How does a binder fit a site where greasy side chains sit among charges of both signs? Burying a hydrophobic group tends to pay, but a buried charge needs partners to replace its water. A CENP-V/GFA domain-containing protein poses this problem to a nanobody of 118 residues. Nothing here has been measured: structures and binding effects alike are computational predictions.

Target, possibly a single domain: MNKITGDCEGGCACGYVRYKIVSEPLIVHCCHCRQCQRQTGASFALNALFEASKVELLSGKVNEIMVPSPSGRGQKIARCPKCEVAIWSNYYMMGIKDLIRFIRVGTLDNPDLLAPDVHIYTESKQPWINLSAEDLVVKQFYDFDTTWTSDKLEIRQSLLAKVVDK

Starting nanobody: QVQLVESGGGLVQPGGSLRLSCVDSRSSLSSYVMNWYRQAPGKERELVAALLTETIAEYADSVKGRFTISRDNAKNTVYLQMRDLKPEDTAVYYCNLGQEFVDPGGPWGQGTQVTVSS

Predicted structure:
Amino acid sequence: MNKITGDCEGGCACGYVRYKIVSEPLIVHCCHCRQCQRQTGASFALNALFEASKVELLSGKVNEIMVPSPSGRGQKIARCPKCEVAIWSNYYMMGIKDLIRFIRVGTLDNPDLLAPDVHIYTESKQPWINLSAEDLVVKQFYDFDTTWTSDKLEIRQSLLAKVVDK
Amino acid sequence: QVQLVESGGGLVQPGGSLRLSCVDSRSSLSSYVMNWYRQAPGKERELVAALLTETIAEYADSVKGRFTISRDNAKNTVYLQMRDLKPEDTAVYYCNLGQEFVDPGGPWGQGTQVTVSS
């Protein structure tokens, strides 16, 4: 699986929003849930998860909108105000808020750099999609301890500690 | 596949206490973010508490100070300790995996009914 070496850039379709990523991802999800299908208008959402501090806005600005979800937690989606391409999102649940950005991999200048680490919610995967035997596939969600590397788990723990209401 | 079962609900007077349990006999829960939700008749399901790690939890404002979420890994059980119960806490309570990165949308179990009335 390819890792990001050095800085990696991306942006919207019209060029107004540009961003840079300065770390490797925490994990890359291919999510097959029906909510992701509806929100993207595609067969799945391919998101690379980064610490928000490792995603730098280079130019332009994003419009953020909270969209409803079946669980009631919502998702904050960042879009280009000119072409409306979704760039990243944050799940605005009690655990993470704005500390992790879910970069839409298709907005990277070179999206082939980031392949899925795991396919999640495959119980609602569209049936024409075939996954290989080598793919890590789960019907719903994975066990963090067996899926994330130990250094990424430490980052997760640190971020979760920051969202505790004191 | 995770299969969560809620229990511990019942009828209680205002000011009373209950402890709800959430178990899965087939999967370890120790590495998941675990949530409790509730749904009153005619209302939307709402998040009540989230256990983010062994020691870090967050609560809805309406229950903060009265409810405590916790985990016993030896019993593979997540608890919601409810104290100082009020009529507005009447609802069916559900546990679910808290995927802080992906909203699960379901499926939901049957839940456990909590009724607070004199």

Both chains are numbered sequentially, without an antibody numbering scheme. Every mutation is made in the binder, on the best design so far.

## Trial 1

Do Y32V and Y59R reduce the binder's predicted affinity? No, they leave it about as is, and neither is kept. In CDR1, Tyr32 lies against the target's Tyr142 and Asp143, whereas the smaller valine only grazes Asp143. Position 59 in CDR2 has no lasting contact either way. A new contact from the binder's Val102 to the target's Phe141 may offset the lost ring.

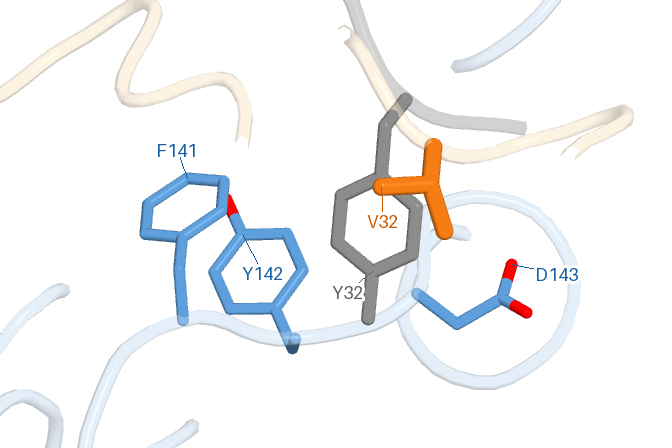
Y32V beside the target's Phe141, Tyr142 and Asp143, with the old side chain gray, the new one orange and target residues blue. In every panel, a dashed line is a polar contact in that particular model; the text counts only contacts that most of the models share.

## Trial 2

What is the expected affinity change for the E58D variant? None to speak of, so Glu58 stays. This CDR2 glutamate rests on the target's Met94; aspartate, one carbon shorter, instead forms a salt bridge with the target's Arg73. The exchange appears to be roughly even.

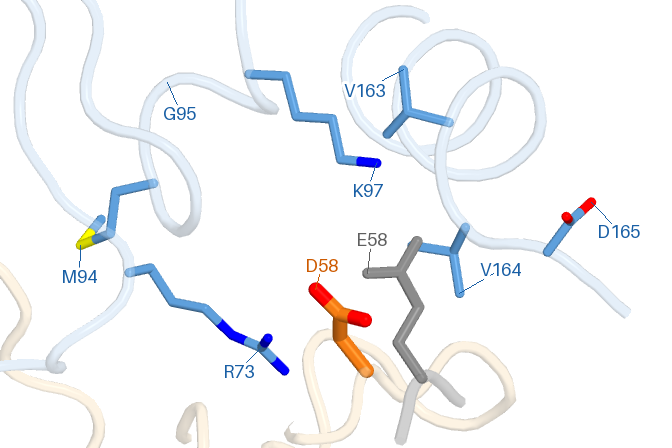
E58D with the target's Arg73, Met94 and Gly95.

## Trial 3

Would ordering L52K give a better binder? No, it is predicted to give a worse one, and Leu52 stays. This CDR2 leucine meets Leu160 on a target helix, while the lysine variant cannot be placed reliably on the target. A charge probably suits that greasy patch poorly, though no dependable structure shows this.

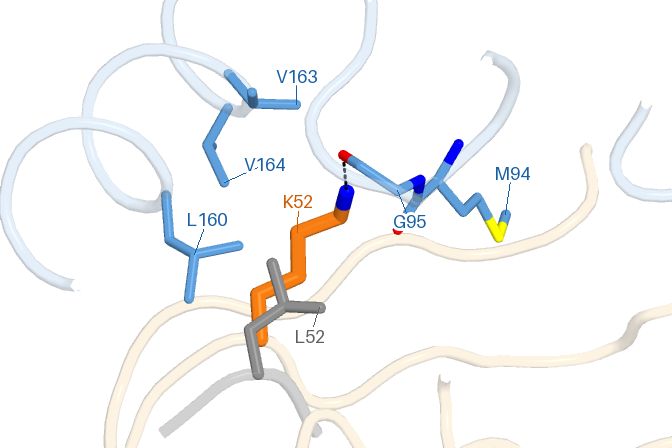
L52K near the target's Leu160, Val163 and Val164.

## Trial 4

Do E58D, G98E, Q99N and P104L together weaken or strengthen binding? Neither; predicted binding is steady, and the set is dropped. Asp58 meets the target's Val164 in place of Met94. In CDR3, Glu98 reaches the target's Arg73 and Met93, Asn99 finds its Phe141, and Leu104 adds its Cys33 to proline's contact with Tyr121. Some CDR1 packing is lost, and gains may be cancelling losses.

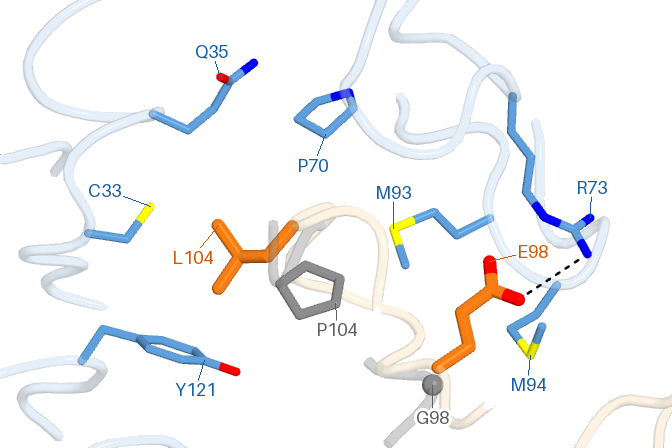
P104L and G98E with the target's Cys33, Arg73, Met93 and Tyr121.

## Trial 5

Does Q99N alone reduce predicted affinity? No, it raises it, and the variant becomes the best design so far. Gln99 only brushes the target's Met93 and Tyr121, whereas asparagine settles against its Phe141 and Phe144. Both side chains end in an amide, so the shorter reach probably fits these rings better.

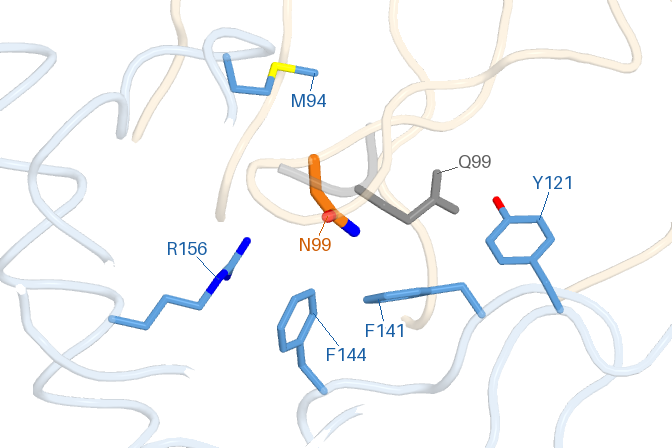
Q99N among the target's Tyr121, Phe141 and Phe144.

## Trial 6

What affinity change is expected from E58D with G98E? A decrease, so both are dropped. Glu58 now touches the target's Met94 and hydrogen-bonds to its Gly95 backbone; aspartate trades both for Val164. Glu98 reaches the target's Met93 and Met94, but the binder's Leu47 and Ala50 leave Met94. Disturbed packing around that methionine may be the cost.

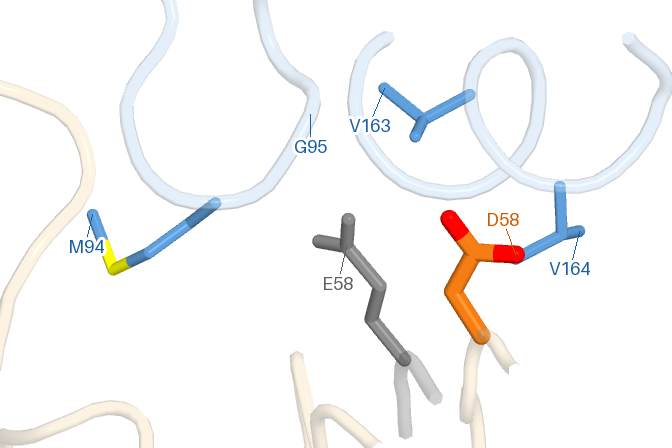
E58D with the target's Met94, Gly95 and Val164.

## Trial 7

Would ordering G98T with P104I give a better binder? No, the prediction is a worse one, and neither is kept. Thr98 touches the target's Met93, while position 104 leaves Met93 for the target's Cys33 and Tyr121. The binder's Leu52 and Glu58 lose hydrogen bonds, perhaps because the loop settles differently. Neither mutation can be blamed separately.

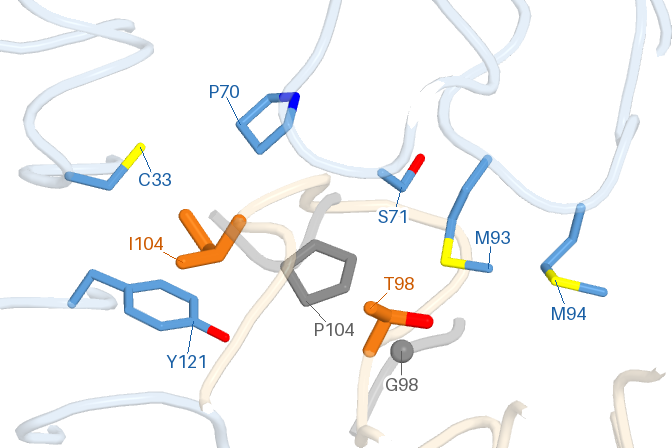
P104I and G98T near the target's Cys33, Met93 and Tyr121.

## Trial 8

Do S31R and T53S weaken or strengthen binding? They weaken it in the prediction and are set aside. In CDR1, Ser31 hydrogen-bonds to the target's Asp143; arginine instead pairs with Asp145 and lies along Phe144 and Leu153. In CDR2, serine loses threonine's faint contact with the target helix at Arg156, Gln157 and Leu160. Other CDR2 contacts disappear too, possibly outweighing the salt bridge.

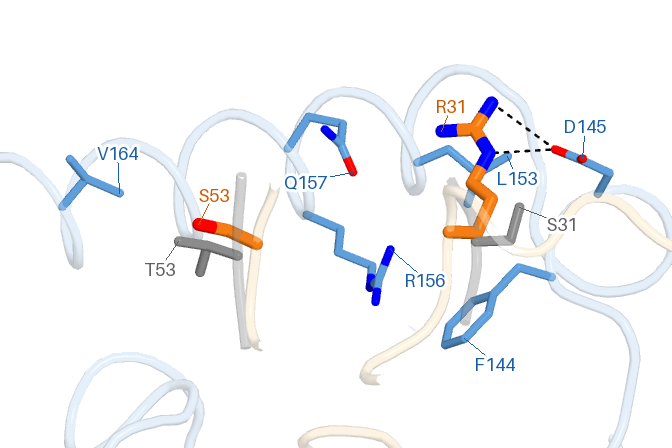
S31R and T53S with the target's Asp145, Leu153 and Gln157, the old binder laid onto the new pose.

## Trial 9

Does G98D reduce predicted affinity? Yes, it does, so Gly98 stays. Glycine has no stable contact, while aspartate forms a salt bridge with the target's Arg73 and touches Met93. However, the binder's Leu52 loses the target's Arg156 and Leu160. Glycine's small size or flexibility may help this design seat itself.

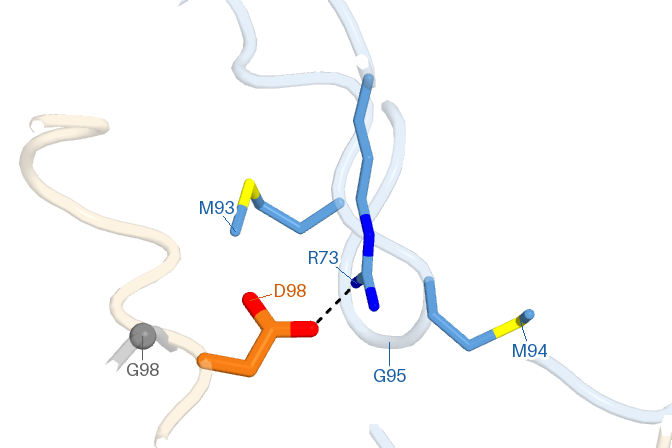
G98D beside the target's Arg73 and Met93.

## Trial 10

What affinity change is expected from Y32N, L52I, T53Y and D103N together? A decrease, and all are dropped. The binder docks differently. Position 32 loses the target's Phe141, and positions 52 and 53 leave the helix around Leu160 for its Met93 region. In CDR3, Asp103 hydrogen-bonds to the target's Ser69 and Ser71, but asparagine holds only Ser71. So broad a rearrangement hides individual effects.

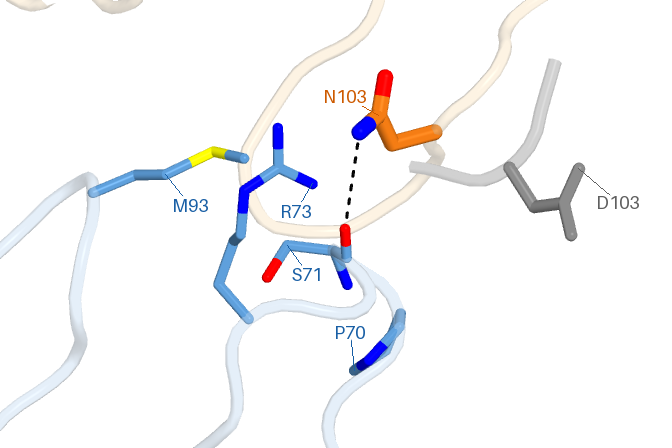
D103N near the target's Pro70 and Ser71, the old binder laid onto the new pose.

## Trial 11

Would ordering G98E alone give a better binder? No, a worse one is predicted, and Gly98 stays. Glutamate pairs with the target's Arg73 and touches Ser71 and Met93. As with aspartate, the binder's Leu52 loses its helix contacts, and its Ser31 loses the bond to the target's Asp143. The salt bridge apparently does not repay the disturbance in this design.

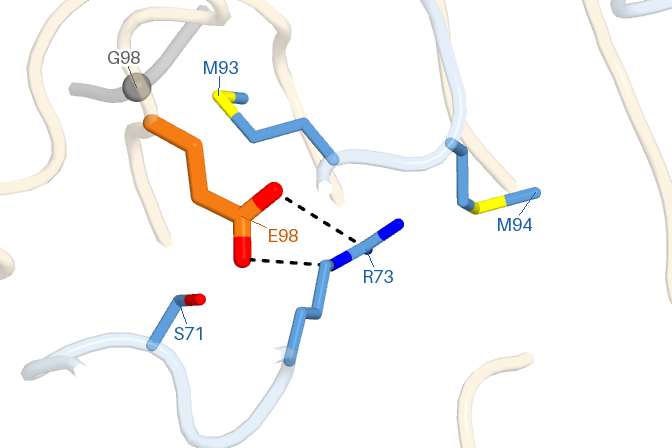
G98E with the target's Ser71, Arg73 and Met93.

## Trial 12

Does D103L weaken or strengthen binding? It greatly weakens predicted binding, so Asp103 stays. Aspartate hydrogen-bonds to the target's Ser69 and Ser71, including the Ser71 backbone, and nestles against Pro70 and Tyr91. Leucine's side chain cannot make such bonds; it merely skims the target's Tyr121, and the binder shifts. This suggests that Asp103 is a polar anchor.

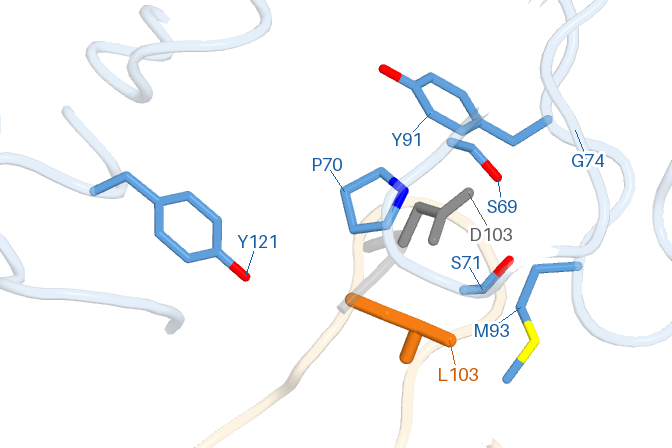
D103L with the target's Ser69, Ser71, Tyr91 and Tyr121.

## Trial 13

Does V102L reduce predicted affinity? Yes, and Val102 is retained. Both side chains at this CDR3 position touch the target's Tyr121 and Phe141, so the local contacts do not explain the result. The extra bulk may nudge the binder, since its Leu52 and Ile56 both lose the target's Leu160.

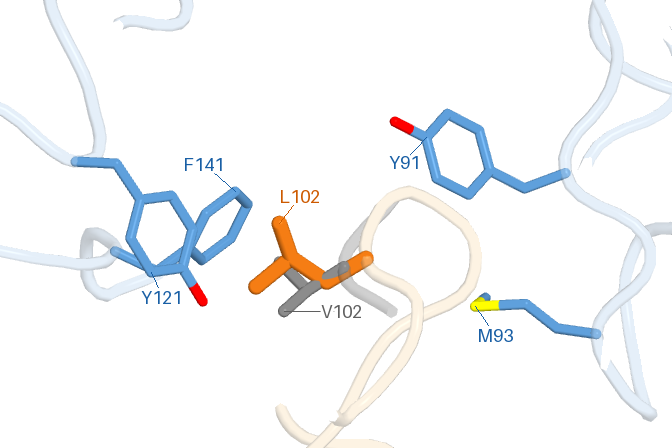
V102L near the target's Tyr121 and Phe141.

## Trial 14

What is the expected affinity change for N99V? A decrease, so Asn99 stays. Valine keeps the target's Phe141 but loses Phe144, and the binder's Asp103 slips off the target's Tyr91. Since asparagine outperforms both glutamine and valine, its shape and polarity seem to matter more than greasiness, even beside aromatic rings.

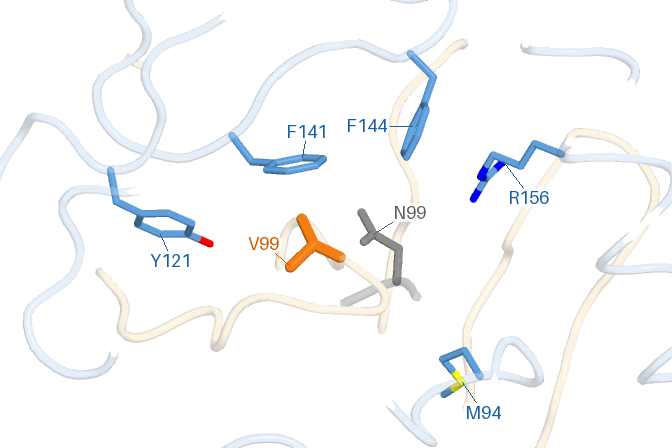
N99V beside the target's Phe141 and Phe144.

## Trial 15

Would ordering S27T, S31R, G98E and P104I together give a better binder? Yes, by prediction, and all four carry forward. The binder shifts. In CDR1, Thr27 grazes the target's Phe141, and Arg31 trades the target's Asp143 for a salt bridge with Asp145 and packing against Phe144 and Leu153. Glu98 hydrogen-bonds to the backbone of the target's Met94 and Gly95, while position 104 moves from its Met93 to Tyr121.

S31R, G98E and P104I each appear in earlier variants predicted to bind worse. The shifted arrangement may let them work together, but none earns the credit alone.

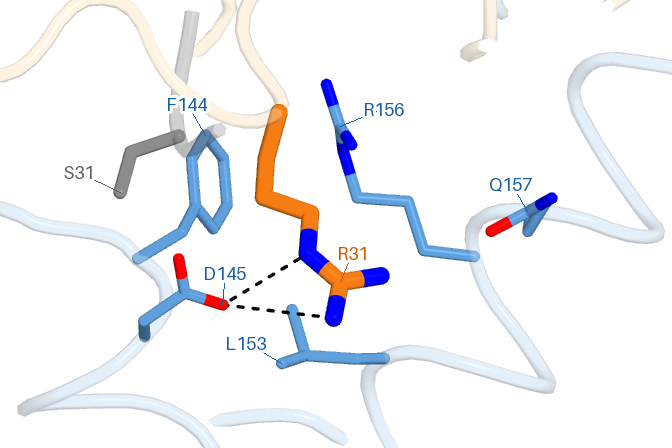
S31R with the target's Phe144, Asp145 and Leu153, the old binder laid onto the new pose.

## Trial 16

Do T53S and E58D weaken or strengthen binding? They strengthen it in the prediction, and both are kept. Thr53 rests against the target's Gln157 and Leu160, whereas serine hydrogen-bonds to Gln157. Position 58 gives up the target's Val164 and has no lasting partner, while the binder's Val102 gains the target's Gln35. The new hydrogen bond may help, but the two effects are not separated.

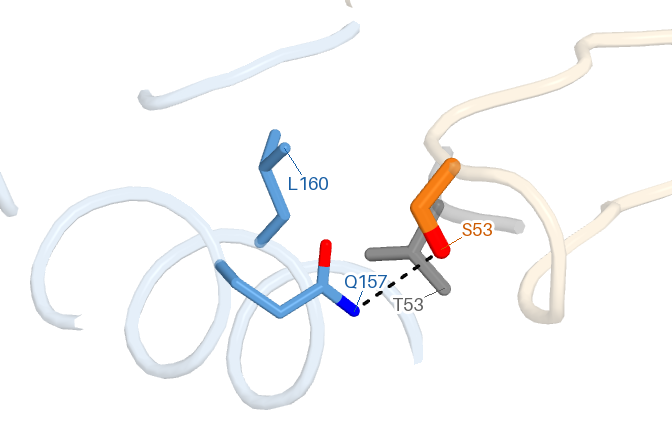
T53S beside the target's Gln157 and Leu160.

## What the predictions favor

The best design overall carries S27T, S31R, T53S, E58D, G98E, Q99N and P104I. It is predicted to bind far better than the start, with moderate confidence in the modelled interface.

Final nanobody: QVQLVESGGGLVQPGGSLRLSCVDSRTSLSRYVMNWYRQAPGKERELVAALLSETIADYADSVKGRFTISRDNAKNTVYLQMRDLKPEDTAVYYCNLENEFVDIGGPWGQGTQVTVSS

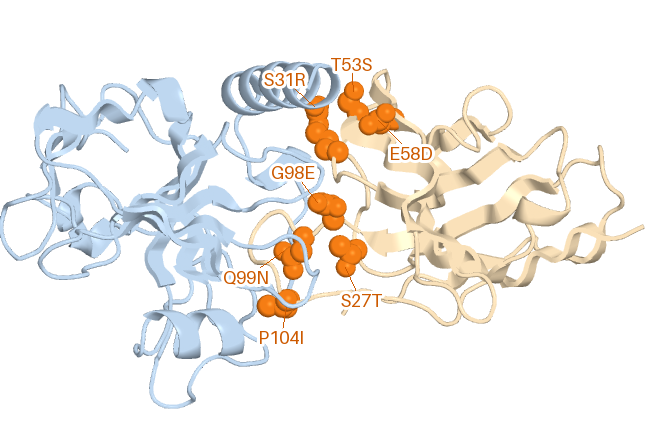
The final complex, with the target pale blue, the binder pale orange and side chains that differ from the start as orange spheres.

The predictions favor a CDR3 that combines precise polar contacts with snug packing. The best-supported choices are Asp103, bonded to the target's Ser69 and Ser71; the short amide of Asn99, by its Phe141 and Tyr121; and compact Val102, also by its Tyr121. The binder's Phe101 sits among the target's His29, Ile120, Phe141 and Tyr142, and its Glu100 pairs with the target's Arg156, though neither is varied here.

Around that core, the favored design sets hydrophobic Leu52 and Ile56 against the target helix bearing Val163 and Val164, with Ser53 bonded to the target's Gln157. Its Arg31 and Glu98 pair with the target's Asp145 and Arg73, respectively, but are supported only in combination with other mutations.

The predictions argue against leucine at binder positions 102 and 103, valine at 99, lysine at 52, and an acid introduced alone at 98. On this target, a new salt bridge appears worthwhile only when the rest of the interface can settle around it.